# Reshaping a minibinder for a helix-turn-helix regulator

The target is a helix-turn-helix transcriptional regulator from Actinomycetota, possibly one domain of it.

Target sequence: MPTPSSQPDDELVALGTRLRDARETIGFTQSEVSGAIGIPRTSVLAIEAGKRNVTTAELKKFARLYRRSIEWLLGEAEPDLSSNVALFRATDALSPRDREQVLRFAEFLASGRPPEDSGAS

Starting binder: SREEVREYRRKGMRVLMGFLAKIAELARQIDSNEEQARLLGDGGQKRRALERAAKLKATMEEEKRKFFARAGEMTVELERLQEEARREEAQ

The two are predicted to dock like this:
Amino acid sequence: MPTPSSQPDDELVALGTRLRDARETIGFTQSEVSGAIGIPRTSVLAIEAGKRNVTTAELKKFARLYRRSIEWLLGEAEPDLSSNVALFRATDALSPRDREQVLRFAEFLASGRPPEDSGAS
Amino acid sequence: SREEVREYRRKGMRVLMGFLAKIAELARQIDSNEEQARLLGDGGQKRRALERAAKLKATMEEEKRKFFARAGEMTVELERLQEEARREEAQ
């Protein structure tokens, strides 16, 4: 009797691929992720290959480690949500002085008028 | 021309958004390496994570320097194009 046909879980494979891409983008090894998440390296390998389910607890740890939303990892991130996360992260990384300089340049681009103080001379 | 001004403003906006995206990505990688260092008790992996974070921070400072120099250059050029466009409209 033939075994029932079973197809790969496309969602599981897609998640594994995104987790691998996220890891490689940051430059982590699977061993480093294993240590950070607290699961065996072979489990990281199987998860990335789409051969092992990811628990909710594990997914939260990956999201925290990679600084990616769970939605992004699941492939459902909207471009607007990704832009908002990027803007928030850039804002935190910039000093108040750097933020002010960025804002001045942005306002010049948007309005076409130079800042009032820059018009002296 | 007015079209040259509009095109250059769009170019400036693309440069700005590219910079913000680069900073956000570097910040994410720094945070990830620092989180890994906090989770590790092992000296070798912790040390490597801290070293990667330090290199990424240096890269971020260089990207800031490059962007602000570029933004200054673009400001001067955009002002020049705006003046040209005003002169062309007066003719």
């Amino acid at each position: 009797m033939p075994t029932p046909s079973s197809q790969p879980d496309d969602e599981l494979v897609a998640l594994g691929t995104r987790l691998r891409d996220a890891r490689e983008t940051i430059g982590f090894t699977q061993s480093e992720v294993s240590g950070a998440i607290g699961i065996p390296r072979t489990s990281v390998l199987a998860i990335e290959a789409g051969k092992r389910n990811v628990t909710t607890a594990e997914l939260k740890k990956f999201a925290r480690l990679y600084r990616r939303s769970i939605e992004w990892l699941l492939g459902e991130a909207e471009p607007d949500l990704s832009s908002n996360v990027a803007l928030f992260r850039a804002t935190d990384a910039l000093s108040p002085r750097d933020r002010e300089q960025v804002l001045r340049f942005a306002e010049f681009l948007a309005s076409g008028r130079p800042p009032e103080d820059s018009g002296a001379s | 021309s007015r079209e040259e001004v509009r095109e250059y403003r769009r170019k400036g906006m693309r440069v700005l958004m590219g910079f913000l995206a680069k900073i956000a990505e570097l910040a994410r990688q720094i945070d990830s390496n620092e989180e890994q260092a906090r989770l590790l008790g092992d000296g070798g992996q912790k040390r490597r994570a801290l070293e990667r974070a330090a290199k990424l921070k240096a890269t971020m400072e260089e990207e800031k320097r490059k962007f602000f120099a570029r933004a200054g250059e673009m400001t001067v050029e955009l002002e020049r194009l705006q003046e040209e466009a005003r002169r062309e409209e007066a003719q």

Every structure here is a model, and every verdict on binding is computed from it rather than measured.

## Along the two binder helices

Q: What happens with D31T in binder helix 1, plus F68T and M74I in helix 2?

A: The predicted loss is large, so the starting binder remains the working design. D31 lay against target R67, F68 against target D98, Q101 and V102, and M74 against target F105. The variant has no reliable pose. Losing the broad F68 ring is a plausible cause, but this step cannot separate the replacements.

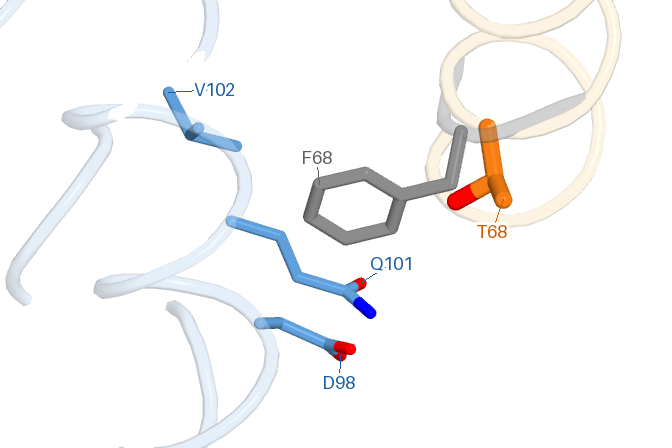
F68T near target D98, Q101 and V102, with the old side chain gray, the new one orange and target residues blue. These views use one predicted model apiece and draw its polar contacts as dashes; the text follows the consensus of the predictions, so the two can differ.

Q: How do N33H and L39F, both in helix 1, fare?

A: The calculation sees no real difference, and neither is kept. N33 only grazed target I26 and F28, whereas histidine hydrogen-bonds to the I26 backbone and rests on F28. Meanwhile F39 loosens leucine's contact with target A36, and binder L16 leaves target F105. These changes may cancel.

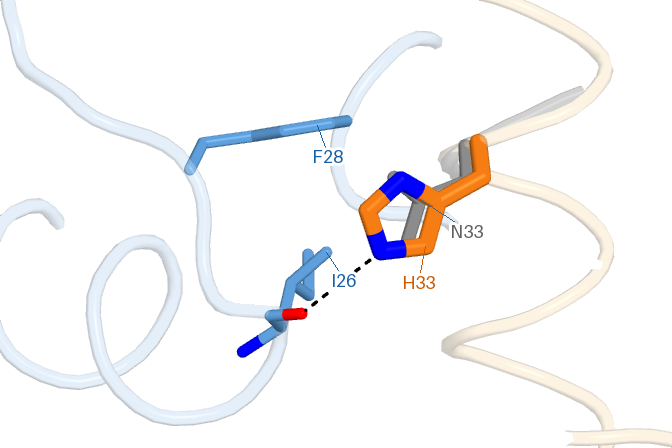
N33H beside target I26 and F28.

Q: What about A71V and Q82E in helix 2?

A: Predicted binding is essentially unchanged, and the working design stands. Valine meets target F105 just as alanine did. Q82 hydrogen-bonded to the backbone of target G112, but glutamate cannot donate such a bond and finds no lasting partner. That bond appears dispensable here.

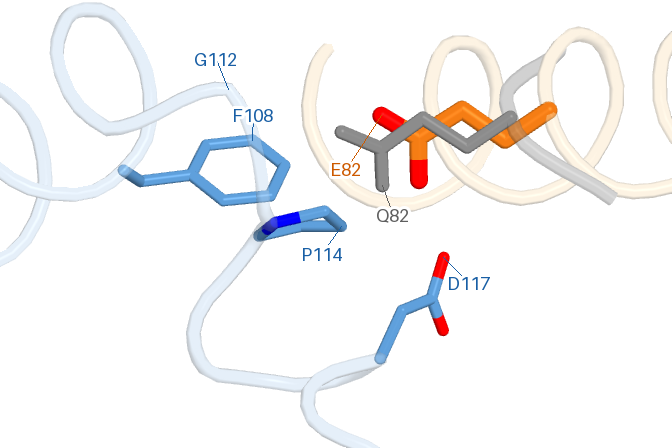
Q82E with target F108, G112, P114 and D117.

Q: What follows from L39N in helix 1 and T75R in helix 2?

A: The pair scores about level with the working design and is set aside. N39 gives up target A36, while the long R75 retains threonine's contact with target F108 and reaches P115. Other helix 1 contacts come and go without a net predicted benefit.

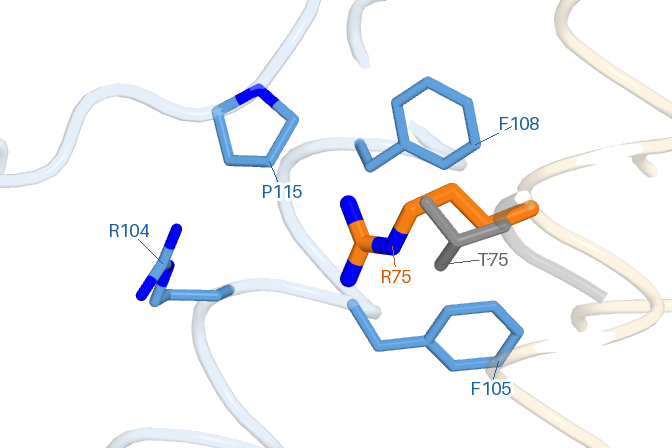
T75R among target R104, F105, F108 and P115.

Q: How does helix 1 take A24E, A27W and S32L?

A: There is no clear predicted change, so none is retained. Position 24 trades target A86 for a salt bridge with R89, and W27 settles on target A93, which alanine scarcely reached. L32 keeps target I26 and adds R67, but loses F28 and serine's hydrogen bond to the L65 backbone. New contacts need not add up to an advantage.

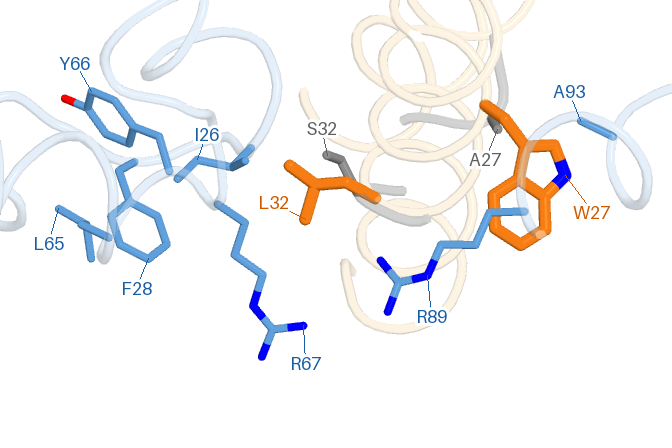
S32L and A27W near target I26, F28, L65, R67, R89 and A93.

## The target's F108 and L109 region

Q: What do G12L in helix 1 and L78R in helix 2 do?

A: They are strongly disfavored by the calculation and dropped. G12 sat just within reach of target F105 and L109, and L78 lay on target F108. No dependable pose emerges for the variant. Leucine may crowd the space glycine left, or arginine may bring charge into a nonpolar contact.

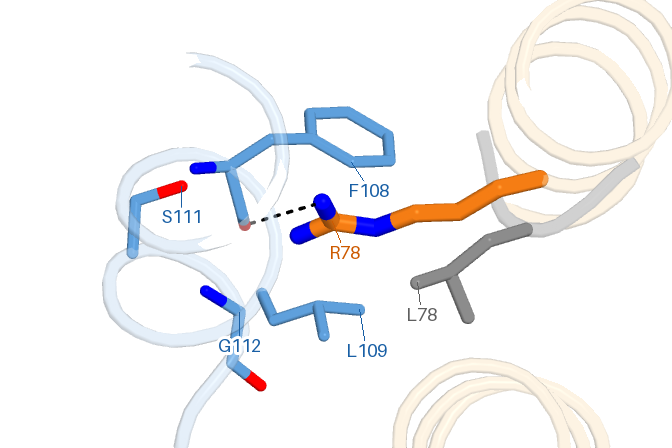
L78R beside target F108, L109, S111 and G112.

Q: What comes of K22T and Q29L in helix 1, with E79M in helix 2?

A: This is a predicted gain, and all three enter the working design. Position 22 has no stable target contact either way. L29 keeps glutamine's contact with target I26 and adds T25, while M79 keeps glutamate's contact with target F108 and adds P114. Nonpolar side chains probably suit these nonpolar partners better, though no replacement is tested alone.

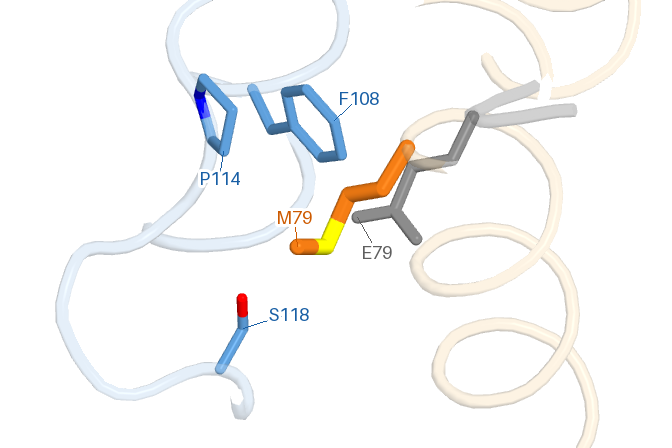
E79M with target F108, P114 and S118.

Q: Where do R9I and E35I in helix 1, with F67L in helix 2, lead?

A: They score far below the working design and are discarded. I9 touches target L109 but cannot make arginine's hydrogen bonds to the L109 and A110 backbone. I35 loses the salt bridge to target R67, and L67 leaves target F105, merely brushing V102. The binder shifts, perhaps because several anchors go at once.

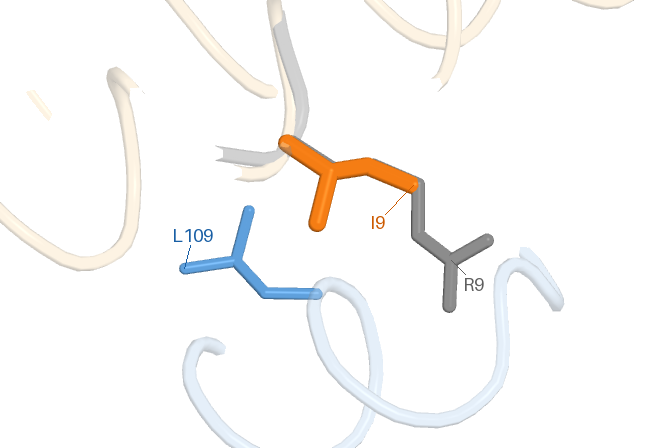
R9I near target L109, with the old binder laid onto the new pose.

## Helix 1 and its neighbors

Q: What is the effect of E35D and L39R in helix 1, plus M74G in helix 2?

A: They are predicted to impair binding and go no further. The binder loses the E35 salt bridge to target R67, the L39 contact with target A36 and the M74 contact with target F105, with nothing steady in their place. Aspartate keeps the charge but may be too short, and glycine can also destabilize a helix.

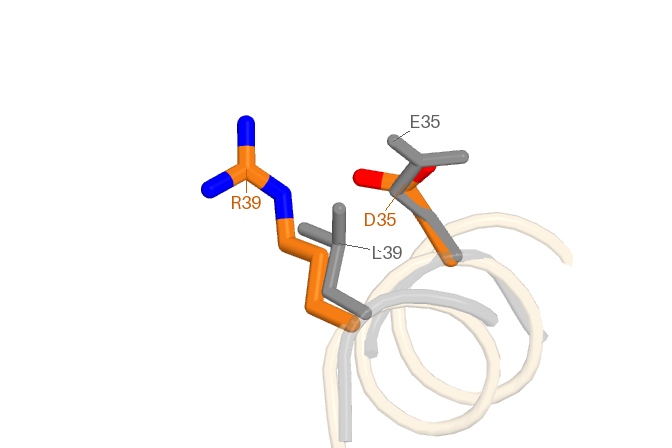
E35D and L39R, with the old binder laid onto the new pose and no target residue close enough to draw.

Q: And E25V with E35F, both in helix 1?

A: The result is a predicted loss, leaving the working design as it is. E25 only skimmed target T25 and R68, and valine holds neither. F35 leans on target R67 but cannot form a salt bridge. Every replacement of E35 has now accompanied a loss, suggesting that glutamate's charge and reach both matter.

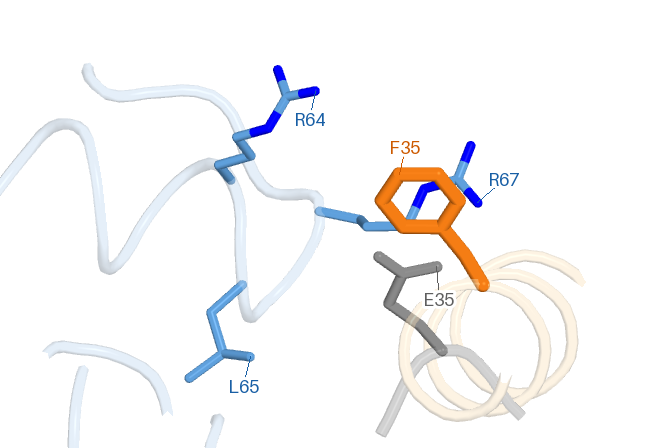
E35F beside target R64, L65 and R67.

Q: What does the calculation make of R9Y in helix 1 and F67M in helix 2?

A: It heavily disfavors them, and neither is adopted. R9 bonded to the backbone of target L109 and A110, and F67 rested on target F105. The variant cannot be placed with confidence, so its contacts are unknown. Both steps that alter these two binder positions together fare very poorly.

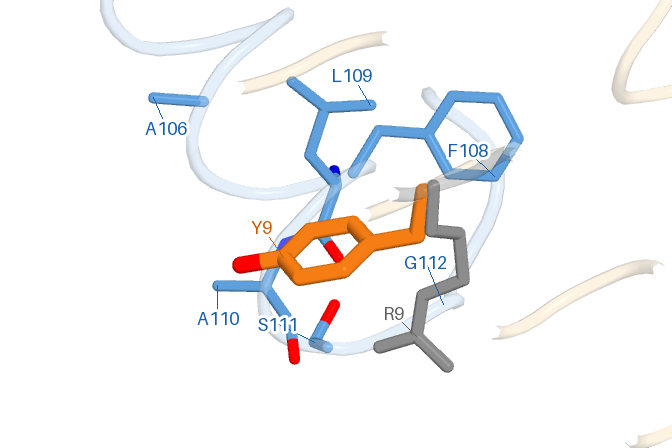
R9Y near target A106, L109, A110 and G112, with the variant laid onto the earlier design's pose.

Q: How do L16R and N33R in helix 1, with K64R in helix 2, compare?

A: They score below the working design and are left behind. R16 retains target F105 and A106 but swaps L109 for V102. R33 improves on asparagine's glancing touch, meeting target F28, the G27 backbone and, through a salt bridge, E32. Binder position 64 keeps its bridge to target D98 but leaves L94. Placing charge in the nonpolar patch at 16 may outweigh the additions.

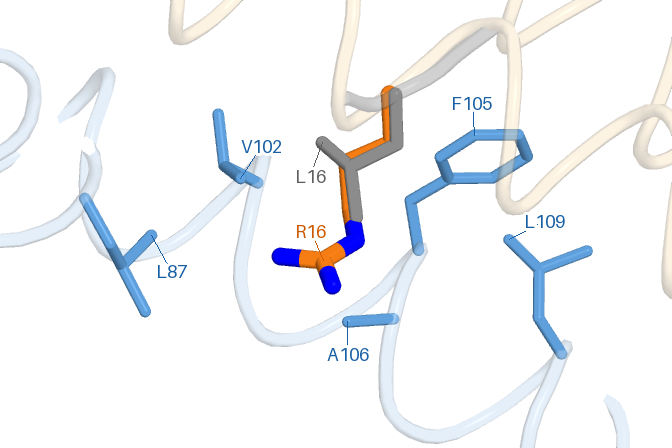
L16R among target L87, V102, F105, A106 and L109.

Q: What happens when helix 1 receives R9K, L20F and S32R?

A: The calculation disfavors the set, and it is not kept. K9 loses arginine's backbone bonds to target L109 and A110. F20 adds target V102 to leucine's partners, L87 and A90, while R32 abandons target I26 and the L65 backbone. The pose shifts, possibly to accommodate the bulkier side chains.

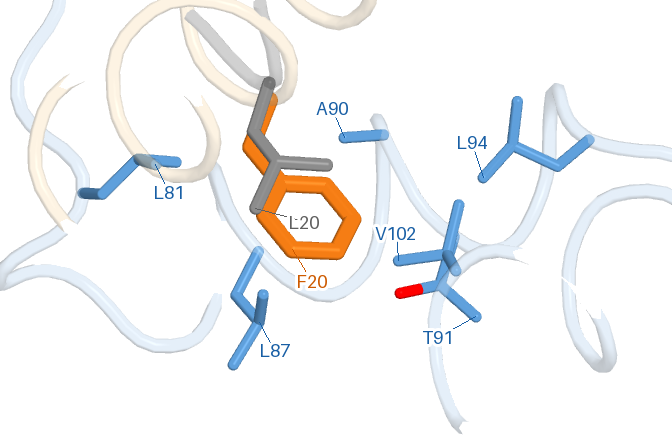
L20F near target L87, A90, L94 and V102, with the old binder laid onto the new pose.

## Around the target's R67 and F105

Q: What results from R28D in helix 1 and R48Y in helix 2?

A: The prediction hardly moves, and the working design stays. R28 lay along target R67 and R68 despite their like charge. D28 instead forms a salt bridge with target R89, as does binder D31. Y48 drops a marginal contact with target E32. Charge pairing may compensate for the lost packing.

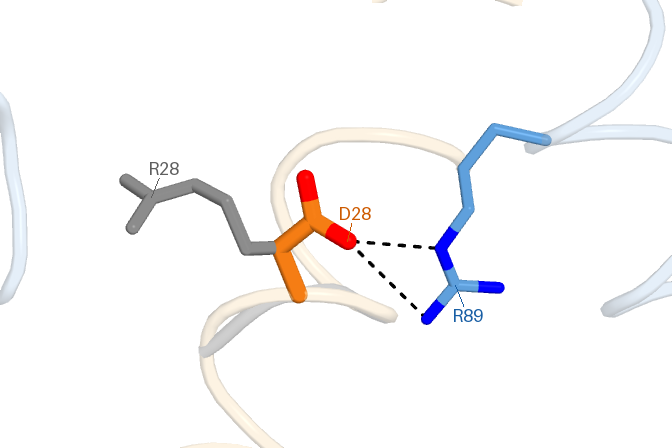
R28D with target R89, the old binder laid onto the new pose.

Q: What if R9K comes with M13F, its neighbor along helix 1?

A: The pair scores on a par with the working design and is passed over. K9 touches target L109 without the backbone bonds, and F13 extends methionine's contact with L109 to A110. Arginine at 9 is therefore not indispensable in the model, at least alongside F13.

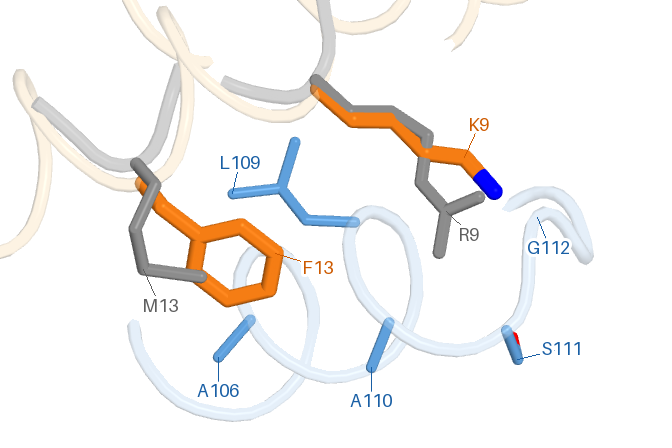
R9K and M13F near target A106, L109, A110 and G112.

Q: What do Q36L in helix 1 and A71M in helix 2 bring?

A: They are predicted to improve binding, and both join the working design. L36 gives up glutamine's hydrogen bond to the backbone of target E32, but stays against F28 and E32 and adds L65. M71 keeps alanine's contact with target F105 and reaches Q101. Leucine seems well matched to the nonpolar F28 and L65 pair.

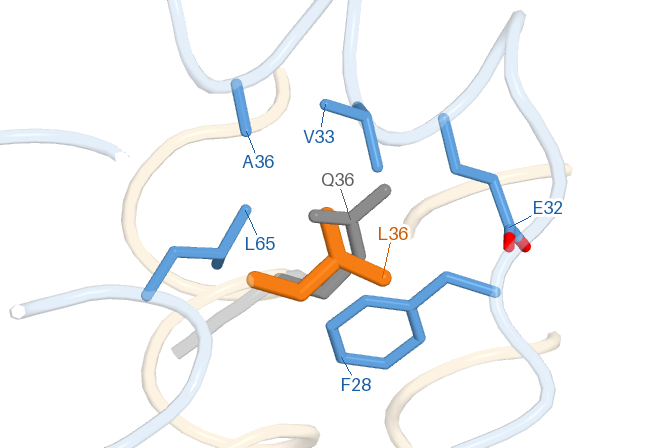
Q36L among target F28, E32, V33, A36 and L65.

Q: How do R28G in helix 1 and F68N in helix 2 turn out?

A: They bring a predicted loss and are not carried forward. R28 had contacted target R67, R68 and R89 and hydrogen-bonded to the Y66 backbone, all of which glycine forfeits. N68 only brushes target D98 and Q101 and loses V102. Since position 28 tolerated aspartate, suspicion falls on the missing F68 ring or on glycine's flexibility.

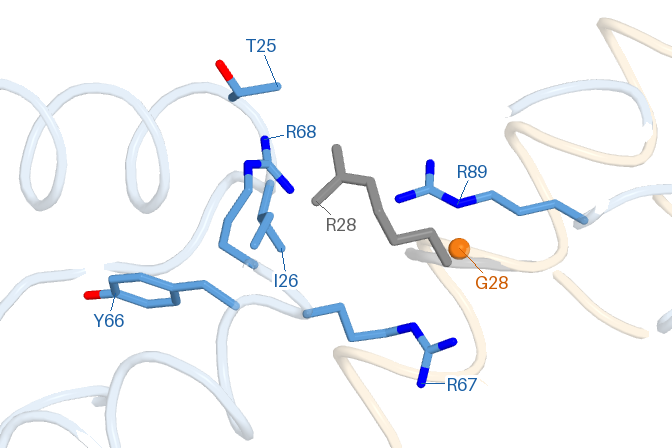
R28G near target I26, Y66, R67, R68 and R89.

Q: What about R2M in helix 1, with K57R and M71A in helix 2?

A: Neither a gain nor a loss is predicted, so the working design holds. Positions 2 and 57 make no persistent target contact before or after. A71 lets go of target Q101 but still meets F105. This suggests that Q36L supplied most of the gain it shared with A71M.

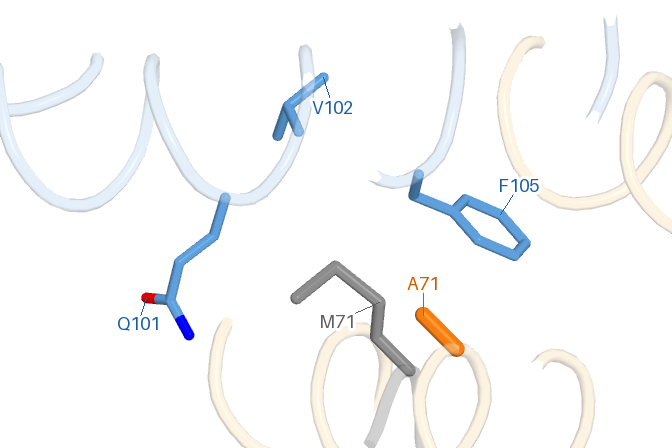
M71A beside target Q101, V102 and F105.

Q: What if M71A is combined with E73A and Q82M, all in helix 2?

A: The variant scores much the same and is not taken up. A71 again keeps only target F105, and position 73 has no steady partner in either form. M82 stays on target F108 and exchanges glutamine's hydrogen bond to the G112 backbone for simple packing. Both 71 and 82 look permissive.

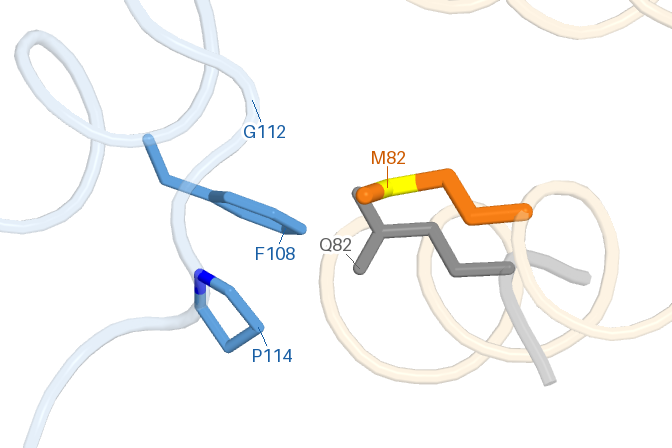
Q82M with target F108, G112 and P114.

## The whole interface

The best design carries K22T, Q29L, Q36L, A71M and E79M. It scores far above the starting binder, and its interface is modeled with confidence.

Final binder: SREEVREYRRKGMRVLMGFLATIAELARLIDSNEELARLLGDGGQKRRALERAAKLKATMEEEKRKFFARMGEMTVELMRLQEEARREEAQ

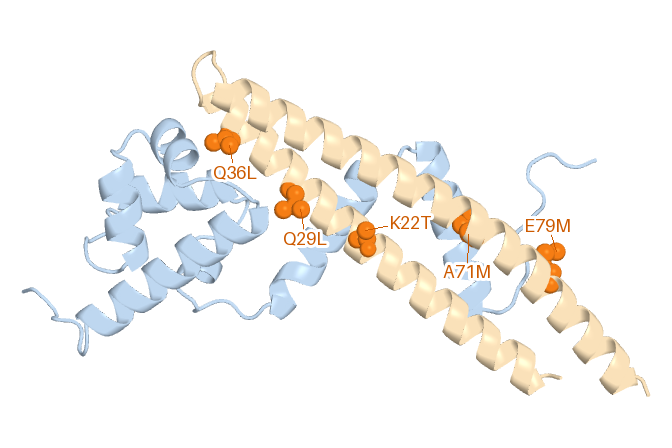
The final complex, with the target pale blue, the binder pale orange and side chains that differ from the start as orange spheres.

The predictions favor nonpolar coverage of two target regions. Around target I26, F28 and L65, they favor leucine at binder positions 29 and 36. Along target V102 to P114, they favor aromatic rings at 67 and 68, leucine at 16 and 78, and methionine at 74 and 79. These preferences are inferred from grouped replacements.

Among polar contacts, the predictions favor glutamate at binder position 35, facing target R67. Arginine at 9 suits the target's L109 and A110 backbone, although lysine passes alongside F13. Binder positions 39, 71, 75 and 82 allow some variety.

The calculations argue against small polar residues at binder position 68, charge at 16 or 78, added bulk at 12 or 20, and glycine at 28 or 74. Extra salt bridges and hydrogen bonds bring no dependable predicted gain, whereas both favored steps extend nonpolar contact and leave the existing anchors in place.